Mutations in a nanobody directed at protein-L-isoaspartate O-methyltransferase

The target was protein-L-isoaspartate O-methyltransferase from Halarsenatibacteraceae.

Target sequence: MREKYRQAREEMIENQLKRRGIDDGKILEAFRQVPRHEFVPEKNRHKAYRDHPLPIGEEQTISQPYIVAYMMEKIKPEGDNRLLEVGSGCGYVLALLAEIAAEVYGVERRSSLVEMSRKNLKDLGYDLEIKHGDGTRGWSEKSPFDGIIVSAAAGKIPDHLKKQLAIGGRMIIPISRKVFQQQLVLVKRTGGGRYDTRKLNPVRFVPLLEGKE

Starting nanobody, numbered sequentially: QVQLQESGGGLEQAGDSLRLSCAASGLTFGAYISGWFRQAPGKEREFVAYIIEISGTTYYTNSVKGRFTISRDNAKNTVYLQMNSLKPEDTAVYYCARVALGGAVDPDDNNPYWGQGTQVTVSS

Predicted structure:
């Protein structure tokens, strides 16, 4: 079982990541270490390494491997970093970040996903803090963050998240331009109220909703 | 290939009700959002409502809140738009749309998928 998935995971790294220009060694090694198939239901494990998102139960998906790697590369994680994922879902991206950075935090609005992600991460030996909360408000008590990944699309860049970036910190976030039209945006905090933004590739994520469930 | 088929359009009086249906076929494995848009003569296509298929979360444009309800029958792979208290300004061609969630947008992807539209006419 583990040997079978090890080869599938190496093929994912080679064919879906490296061939598409993902070349950061820390990120590639994180993908090698984290067993993506452990984050999906048993019935879907044989599809875990395919080049697309998968349903994970609890009315959610695990994101496409390439888009996860691309977003991680854009925030440039380092070993001494403090990182946040908004919309942490099944915990897969949190585990990937934890292979690189010292402090990794997640915010998830659905209590069932918080429970699922905590179990997935504990079973694999990760001890990470996940807040059941409104993702648009980030996690101010743990800020500032050197990097923020937002795994859901917002109508605009949330002010709370921008303010929680450290100077030099980066946020990658899908922004809805029109219904069903989203574009990744990279935000870099350059000073005490100054931010640079860049528009990147089109994407499709679930909406970032206020509140919690 | 995903195909969407709208039905249920027609001619109604102001104040009446109408239910539109959108049946999807040719589905691929994935997570989707389904929605309704409408286009009145001489105007741009505008958003009406969407439903996140897996969670049931809904959103409505302000002009239809409280009057229209979007819902989904998972067994029939069909999305509905229940239109109550119809007004003449609801007159439009109604299109259903479906978008696969997650990941980068592939240039060869016909996503969102659109139906052919169904006419709704509301007389005063």
């Amino acid at each position: 079982m583990r040997e079978k998935y090890r080869q599938a995971r190496e093929e994912m790294i080679e064919n879906q990541l490296k061939r598409r220009g993902i070349d950061d060694g820390k990120i590639l090694e994180a993908f090698r270490q984290v067993p993506r198939h452990e984050f999906v239901p048993e019935k879907n494990r044989h599809k875990a390494y395919r080049d697309h998102p998968l349903p994970i139960g609890e009315e959610q998906t695990i994101s496409q491997p390439y888009i996860v790697a691309y977003m991680m590369e854009k925030i440039k994680p380092e070993g001494d970093n403090r990182l946040l994922e908004v919309g942490s879902g099944c915990g897969y991206v949190l585990a990937l970040l934890a292979e690189i950075a010292a402090e990794v935090y997640g915010v998830e609005r659905r209590s069932s996903l918080v429970e699922m992600s905590r179990k997935n991460l504990k079973d694999l030996g990760y001890d990470l803090e996940i807040k059941h909360g409104d993702g648009t408000r980030g996690w101010s008590e743990k800020s500032p963050f050197d990097g923020i990944i937002v795994s859901a699309a917002a109508g605009k860049i949330p002010d709370h998240l921008k303010k929680q970036l450290a100077i030099g910190g980066r946020m990658i976030i899908p922004i809805s331009r029109k219904v069903f039209q989203q574009q990744l945006v990279l935000v870099k905090r350059t000073g005490g109220g100054r931010y640079d933004t860049r528009k990147l590739n089109p994407v499709r994520f679930v909406p970032l909703l206020e509140g919690k469930e | 290939q995903v195909q969407l088929q709208e039905s249920g359009g027609g001619l109604e009086q102001a104040g009446d009700s109408l239910r539109l249906s959108c049946a999807a076929s040719g589905l691929t494995f994935g997570a989707y959002i389904s929605g309704w848009f409408r286009q009145a003569p001489g105007k741009e296509r505008e958003f009406v409502a969407y439903i996140i298929e897996i969670s049931g979360t809904t959103y409505y444009t302000n002009s239809v809140k409280g009057r229209f309800t979007i819902s989904r029958d998972n067994a029939k792979n069909t999305v509905y738009l229940q239109m109550n208290s119809l007004k003449p300004e609801d007159t439009a061609v109604y299109y259903c749309a479906r978008v696969a969630l997650g990941g980068a947008v592939d240039p060869d992807d016909n996503n969102p998928y659109w139906g052919q539209g169904t006419q709704v006419t509301v007389s005063s």

All structures and binding outcomes here were computed, and none was measured.

Round 1. The nanobody received G to T at position 35 in CDR1 and L to P at position 101 in CDR3. G35 had only grazed target F180, while L101 had rested against target F205 and V206. The predicted interface was worse than that of the starting design. No reliable pose emerged, but proline may have distorted the adjoining backbone, which had hydrogen-bonded to target R204.

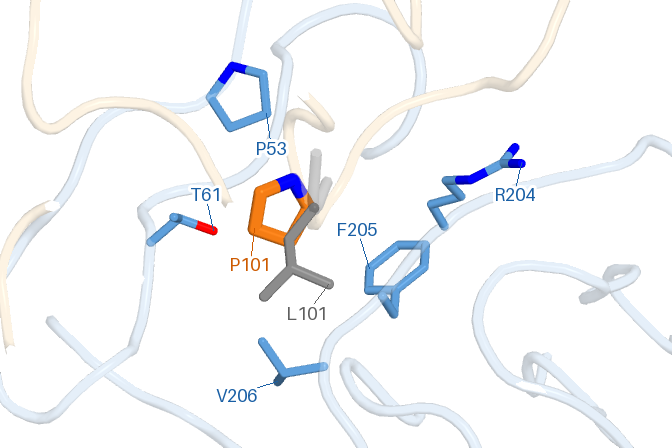
L to P at position 101 near target R204, F205 and V206, with the old side chain gray, the new one orange and target residues blue. Each close-up shows one of several predicted models, with close polar atoms joined by dashes; a bond that most other predictions lack is treated as absent in the text.

Round 2. The mutations were G to S at position 35, beside target F180, and Y to F at position 50 in CDR2, where tyrosine had contacted target V179. Predicted affinity fell. The complex could not be modelled with confidence, so contacts offered no explanation.

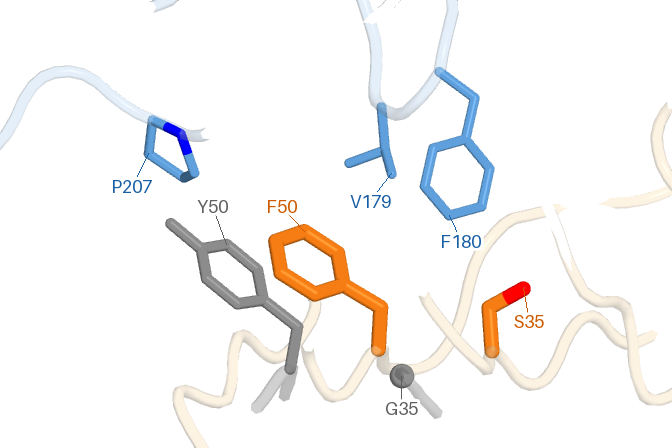
Y to F at position 50 and G to S at position 35, with target V179 and F180.

Round 3. CDR3 received A to L at position 100 and G to M at position 103. A100 had scarcely reached target R204, and G103 had shared a backbone hydrogen bond with it. The variant was predicted to bind more favorably than the starting design, and it became the current lead. L100 met target H52 and P53, while M103 kept the bond and lay against target P53 and Q64. Binder G102 gained a backbone bond to target Q64. Covering the proline ring with nonpolar side chains probably helped.

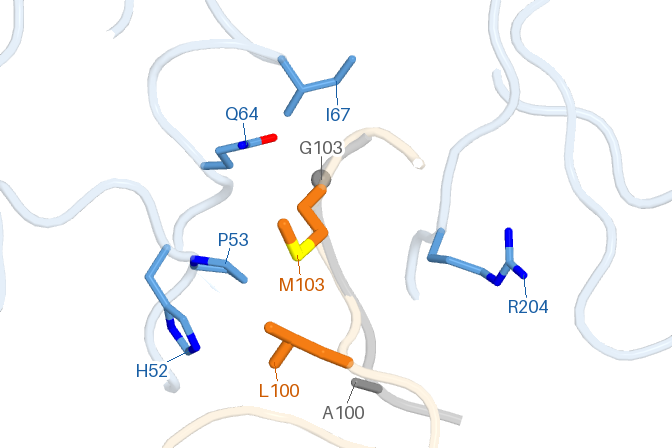
G to M at position 103 and A to L at position 100, with target H52, P53 and Q64.

Round 4. CDR1 received F to L at position 29 and I to M at position 33. F29 had touched target N44, K47, L54 and P55, and I33 had touched target F180. The predicted interface was far better, making this the current lead. L29 retained only target P55, while M33 stayed on target F180, joined by binder A97 and P112. Flexible methionine may have let this cluster fit better, although neither mutation was tested alone.

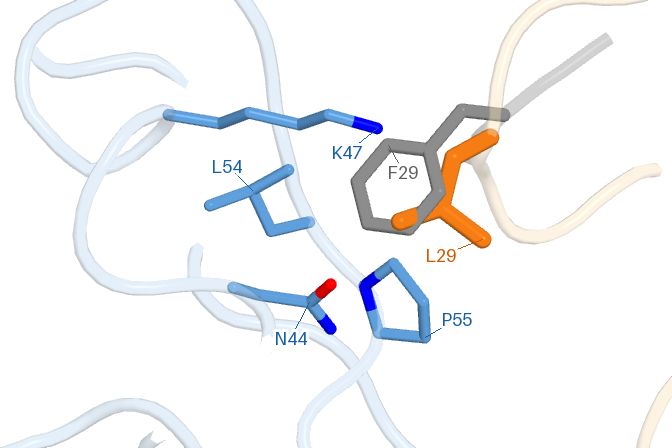
F to L at position 29, with target N44, K47, L54 and P55.

Round 5. M to Y at position 33 and Y to M at position 50 replaced residues lying against target F180 and V179, respectively. Predicted affinity fell sharply. Both new side chains touched target F180, but binder P112 lost it, suggesting that the exchange disturbed the fit around that ring.

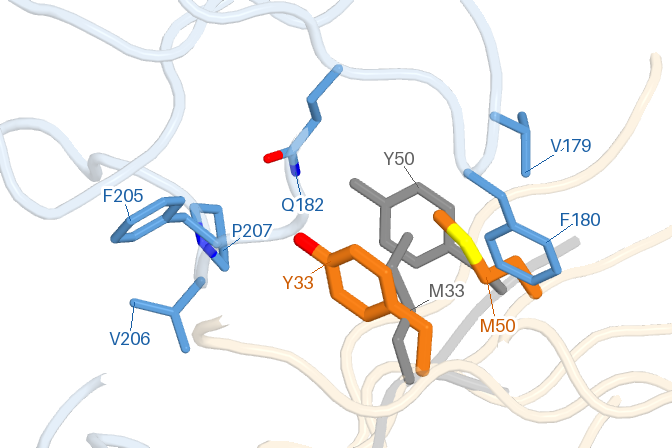
M to Y at position 33 and Y to M at position 50, with target V179 and F180.

Round 6. G to P at position 30 in CDR1 accompanied V to L at position 99 in CDR3. G30 had skimmed target P55, and V99 had contacted target F180 and R204. The variant was predicted to bind far less favorably than the current lead. With no dependable pose, a strained loop or poorly fitting leucine remained only possibilities.

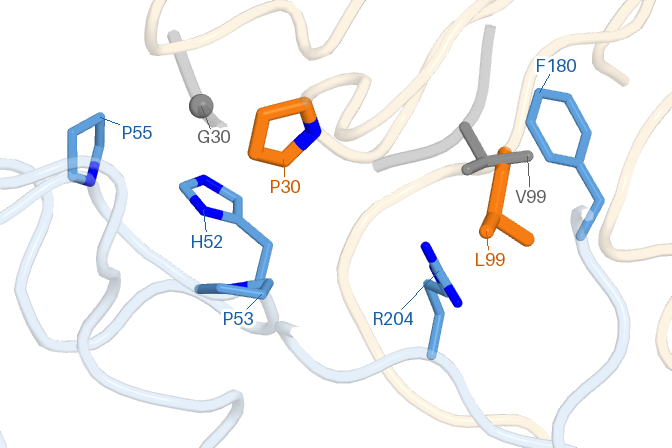
V to L at position 99 and G to P at position 30, with target P55, F180 and R204.

Round 7. The binder received G to V at position 35, beside target F180, and G to V at position 102, whose backbone had bonded to target Q64 and R204. The predicted interface was far worse than the current lead's. V102 kept both bonds and reached target S63 and F205. V35 met target F180 while binder A97 lost it, so crowding may have outweighed the added contacts.

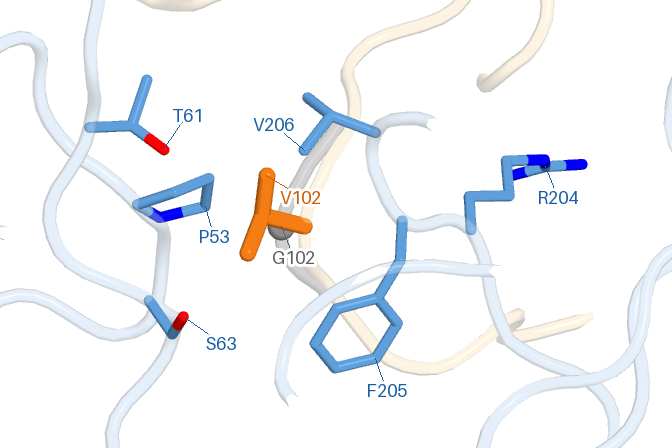
G to V at position 102, with target S63, R204 and F205.

Round 8. CDR3 received V to D at position 99 and A to Y at position 104. V99 had touched target F180 and R204; A104 had touched target Y66 and bonded through its backbone to target Q64. Expected affinity dropped steeply. D99 formed a salt bridge with target R204, and Y104 added target I67 and N201. Burying a charge beside a phenyl ring, or accommodating tyrosine, may have cost more than these contacts returned.

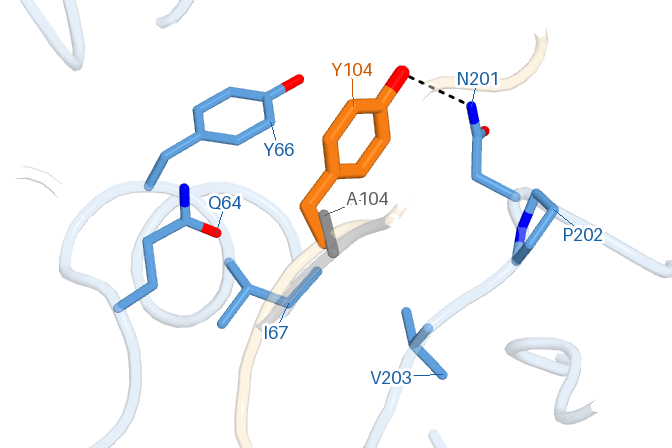
A to Y at position 104, with target Y66, I67 and N201.

Round 9. L to D at position 29, which had contacted target P55, came with V to A at position 99, against target F180 and R204. The variant was computed to bind about as favorably as the current lead, which was retained. D29 traded target P55 for a salt bridge with target K47, perhaps an even exchange, and A99 kept both partners.

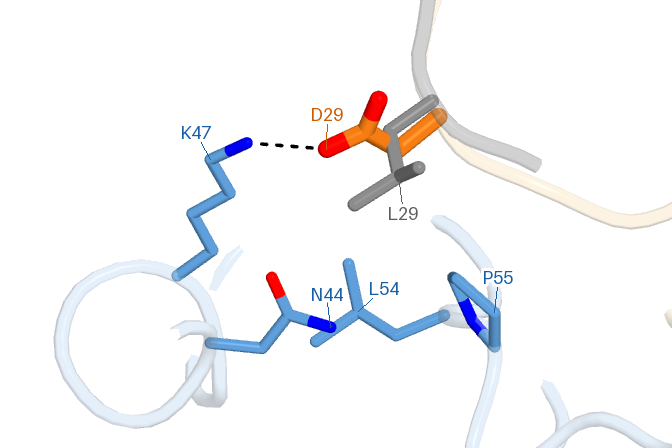
L to D at position 29, with target K47 and P55.

Round 10. The mutations were G to F at position 35, at the edge of target F180, and V to I at position 99, against target F180 and R204. The predicted interface was worse than the current lead's. Both new residues contacted target F180, but binder A97 and P112 no longer did, as though the added bulk had displaced them.

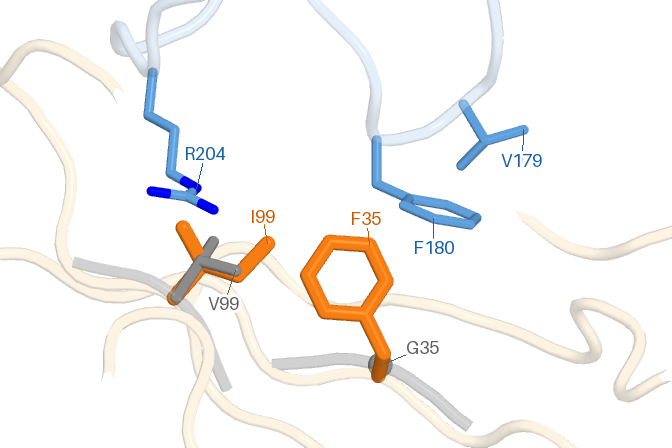
V to I at position 99 and G to F at position 35, with target F180 and R204.

Round 11. G to T at position 30 was paired with D to L at position 106 in CDR3. G30 had grazed target P55, and D106 had lacked a steady partner. Predicted affinity declined. L106 reached target Y66, but binder L29 lost target P55 and binder L100 lost target H52, possibly because replacing glycine shifted the loops.

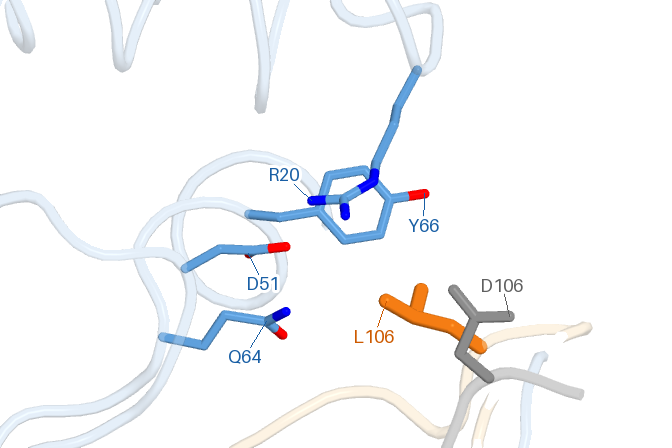
D to L at position 106, with target Q64 and Y66.

Round 12. CDR3 received G to N at position 102 and P to L at position 112. G102 had made backbone bonds with target Q64 and R204, and P112 had touched target F180 and R204. The variant was predicted to bind more favorably and became the current lead. N102 kept those bonds, contacted target S63 and F205, and added hydrogen bonds to target T61 and the V206 backbone. L112 stayed on target F180, and binder D109 gained a salt bridge with target R204. Asparagine's amide plausibly satisfied polar groups that valine could not, though leucine may also have contributed.

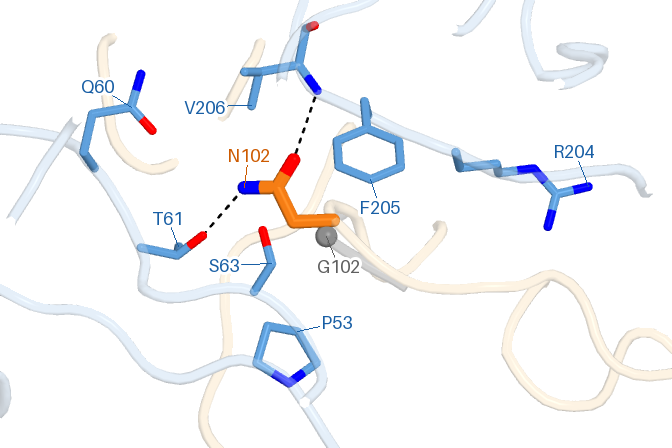
G to N at position 102, with target T61, S63 and V206.

Round 13. A to F at position 97, against target F180, accompanied V to R at position 105. V105 had lain along target P202, V203 and R204, bonding to the P202 backbone. The predicted interface was worse than the current lead's. R105 bonded to the target F180 backbone but lost target V203 and approached target R204, probably causing charge repulsion. F97 contacted target F180 and may have pushed binder M33 off it.

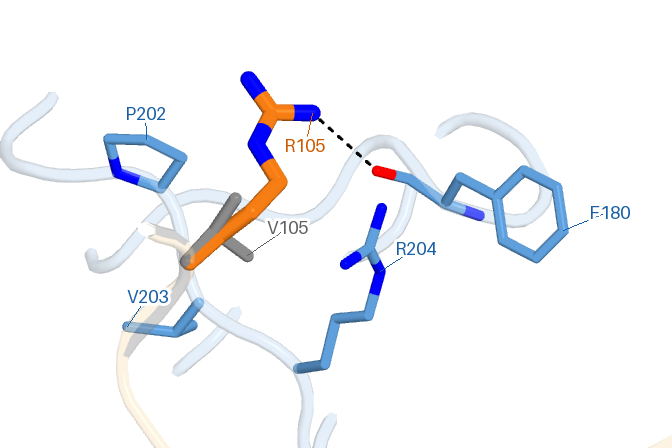
V to R at position 105, with target P202, V203 and R204.

Round 14. The binder received A to Q at position 31 in CDR1 and M to W at position 103. A31 had hardly reached target T61, while M103 had covered target P53 and Q64. Computed affinity fell sharply. Q31 contacted target T61 and V206, and W103 added target H52. However, binder N102 lost target F205 and binder D109 lost its salt bridge, suggesting that the larger residues unseated CDR3.

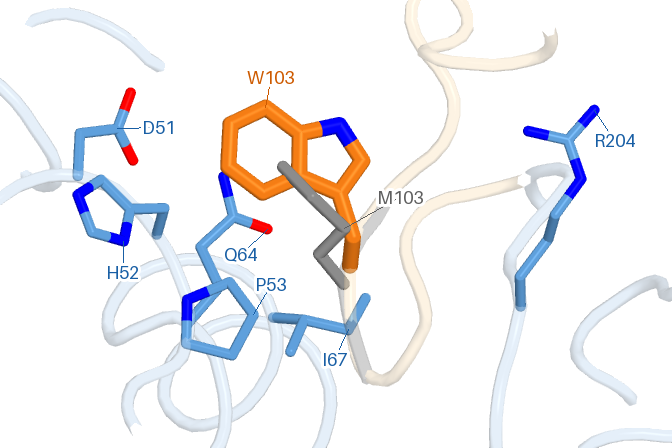
M to W at position 103, with target H52, P53 and Q64.

Round 15. G to H at position 35, beside target F180, came with L to S at position 100, which had covered target P53. The variant was predicted to bind far less favorably than the current lead. S100 gave up that contact, and H35 met target F180 while binder M33 and A97 lost it. Both nonpolar patches probably suffered.

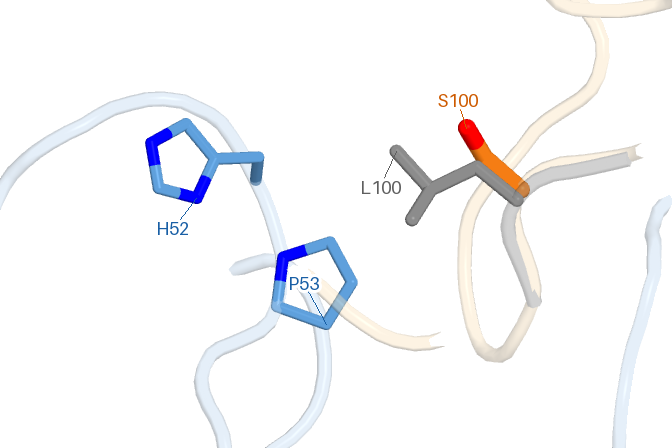
L to S at position 100, with target H52 and P53.

Round 16. The mutations were I to K at position 54 in CDR2, against target E59 and Q60, and L to W at position 112, against target F180. The predicted interface was far worse than the current lead's. K54 touched target E59 without forming a salt bridge and lost target Q60. W112 kept target F180 while binder A97 lost it, again suggesting crowding.

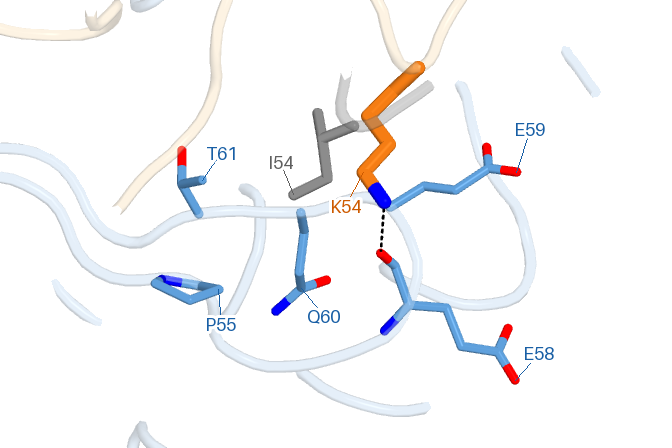
I to K at position 54, with target E59 and Q60.

The best design came from round 12 and was predicted to bind far better than the start, with a confidently modelled interface. Its new residues were L29, M33, L100, N102, M103 and L112.

Final sequence: QVQLQESGGGLEQAGDSLRLSCAASGLTLGAYMSGWFRQAPGKEREFVAYIIEISGTTYYTNSVKGRFTISRDNAKNTVYLQMNSLKPEDTAVYYCARVLLNMAVDPDDNNLYWGQGTQVTVSS

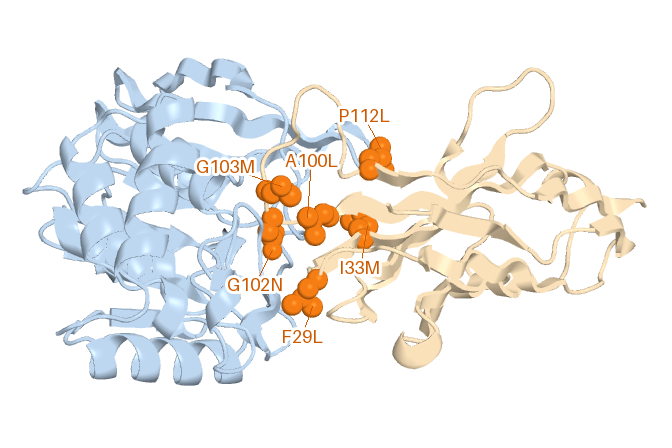
The final complex, with the target pale blue, the binder pale orange and side chains differing from the start as orange spheres.

The predictions favored a binder whose residues 102 to 105 made backbone hydrogen bonds to target Q64, P202 and R204. Around that stretch, they favored a small polar amide at 102, leucine at 100 and methionine at 103 over target P53, and small nonpolar residues at 104 and 105. Target V179 and F180 were best enclosed by binder M33, F37, F47, Y50, A97, V99 and L112, with glycine leaving room at 35.

Because mutations came in pairs, individual preferences remained inferences. Every variant replacing binder G30 or G35 was predicted to bind worse, as were those with aromatic residues at 33, 97, 103, 104 or 112, or with new charges at 54, 99 or 105. Extra contacts, even salt bridges, were not enough by themselves to improve predicted binding.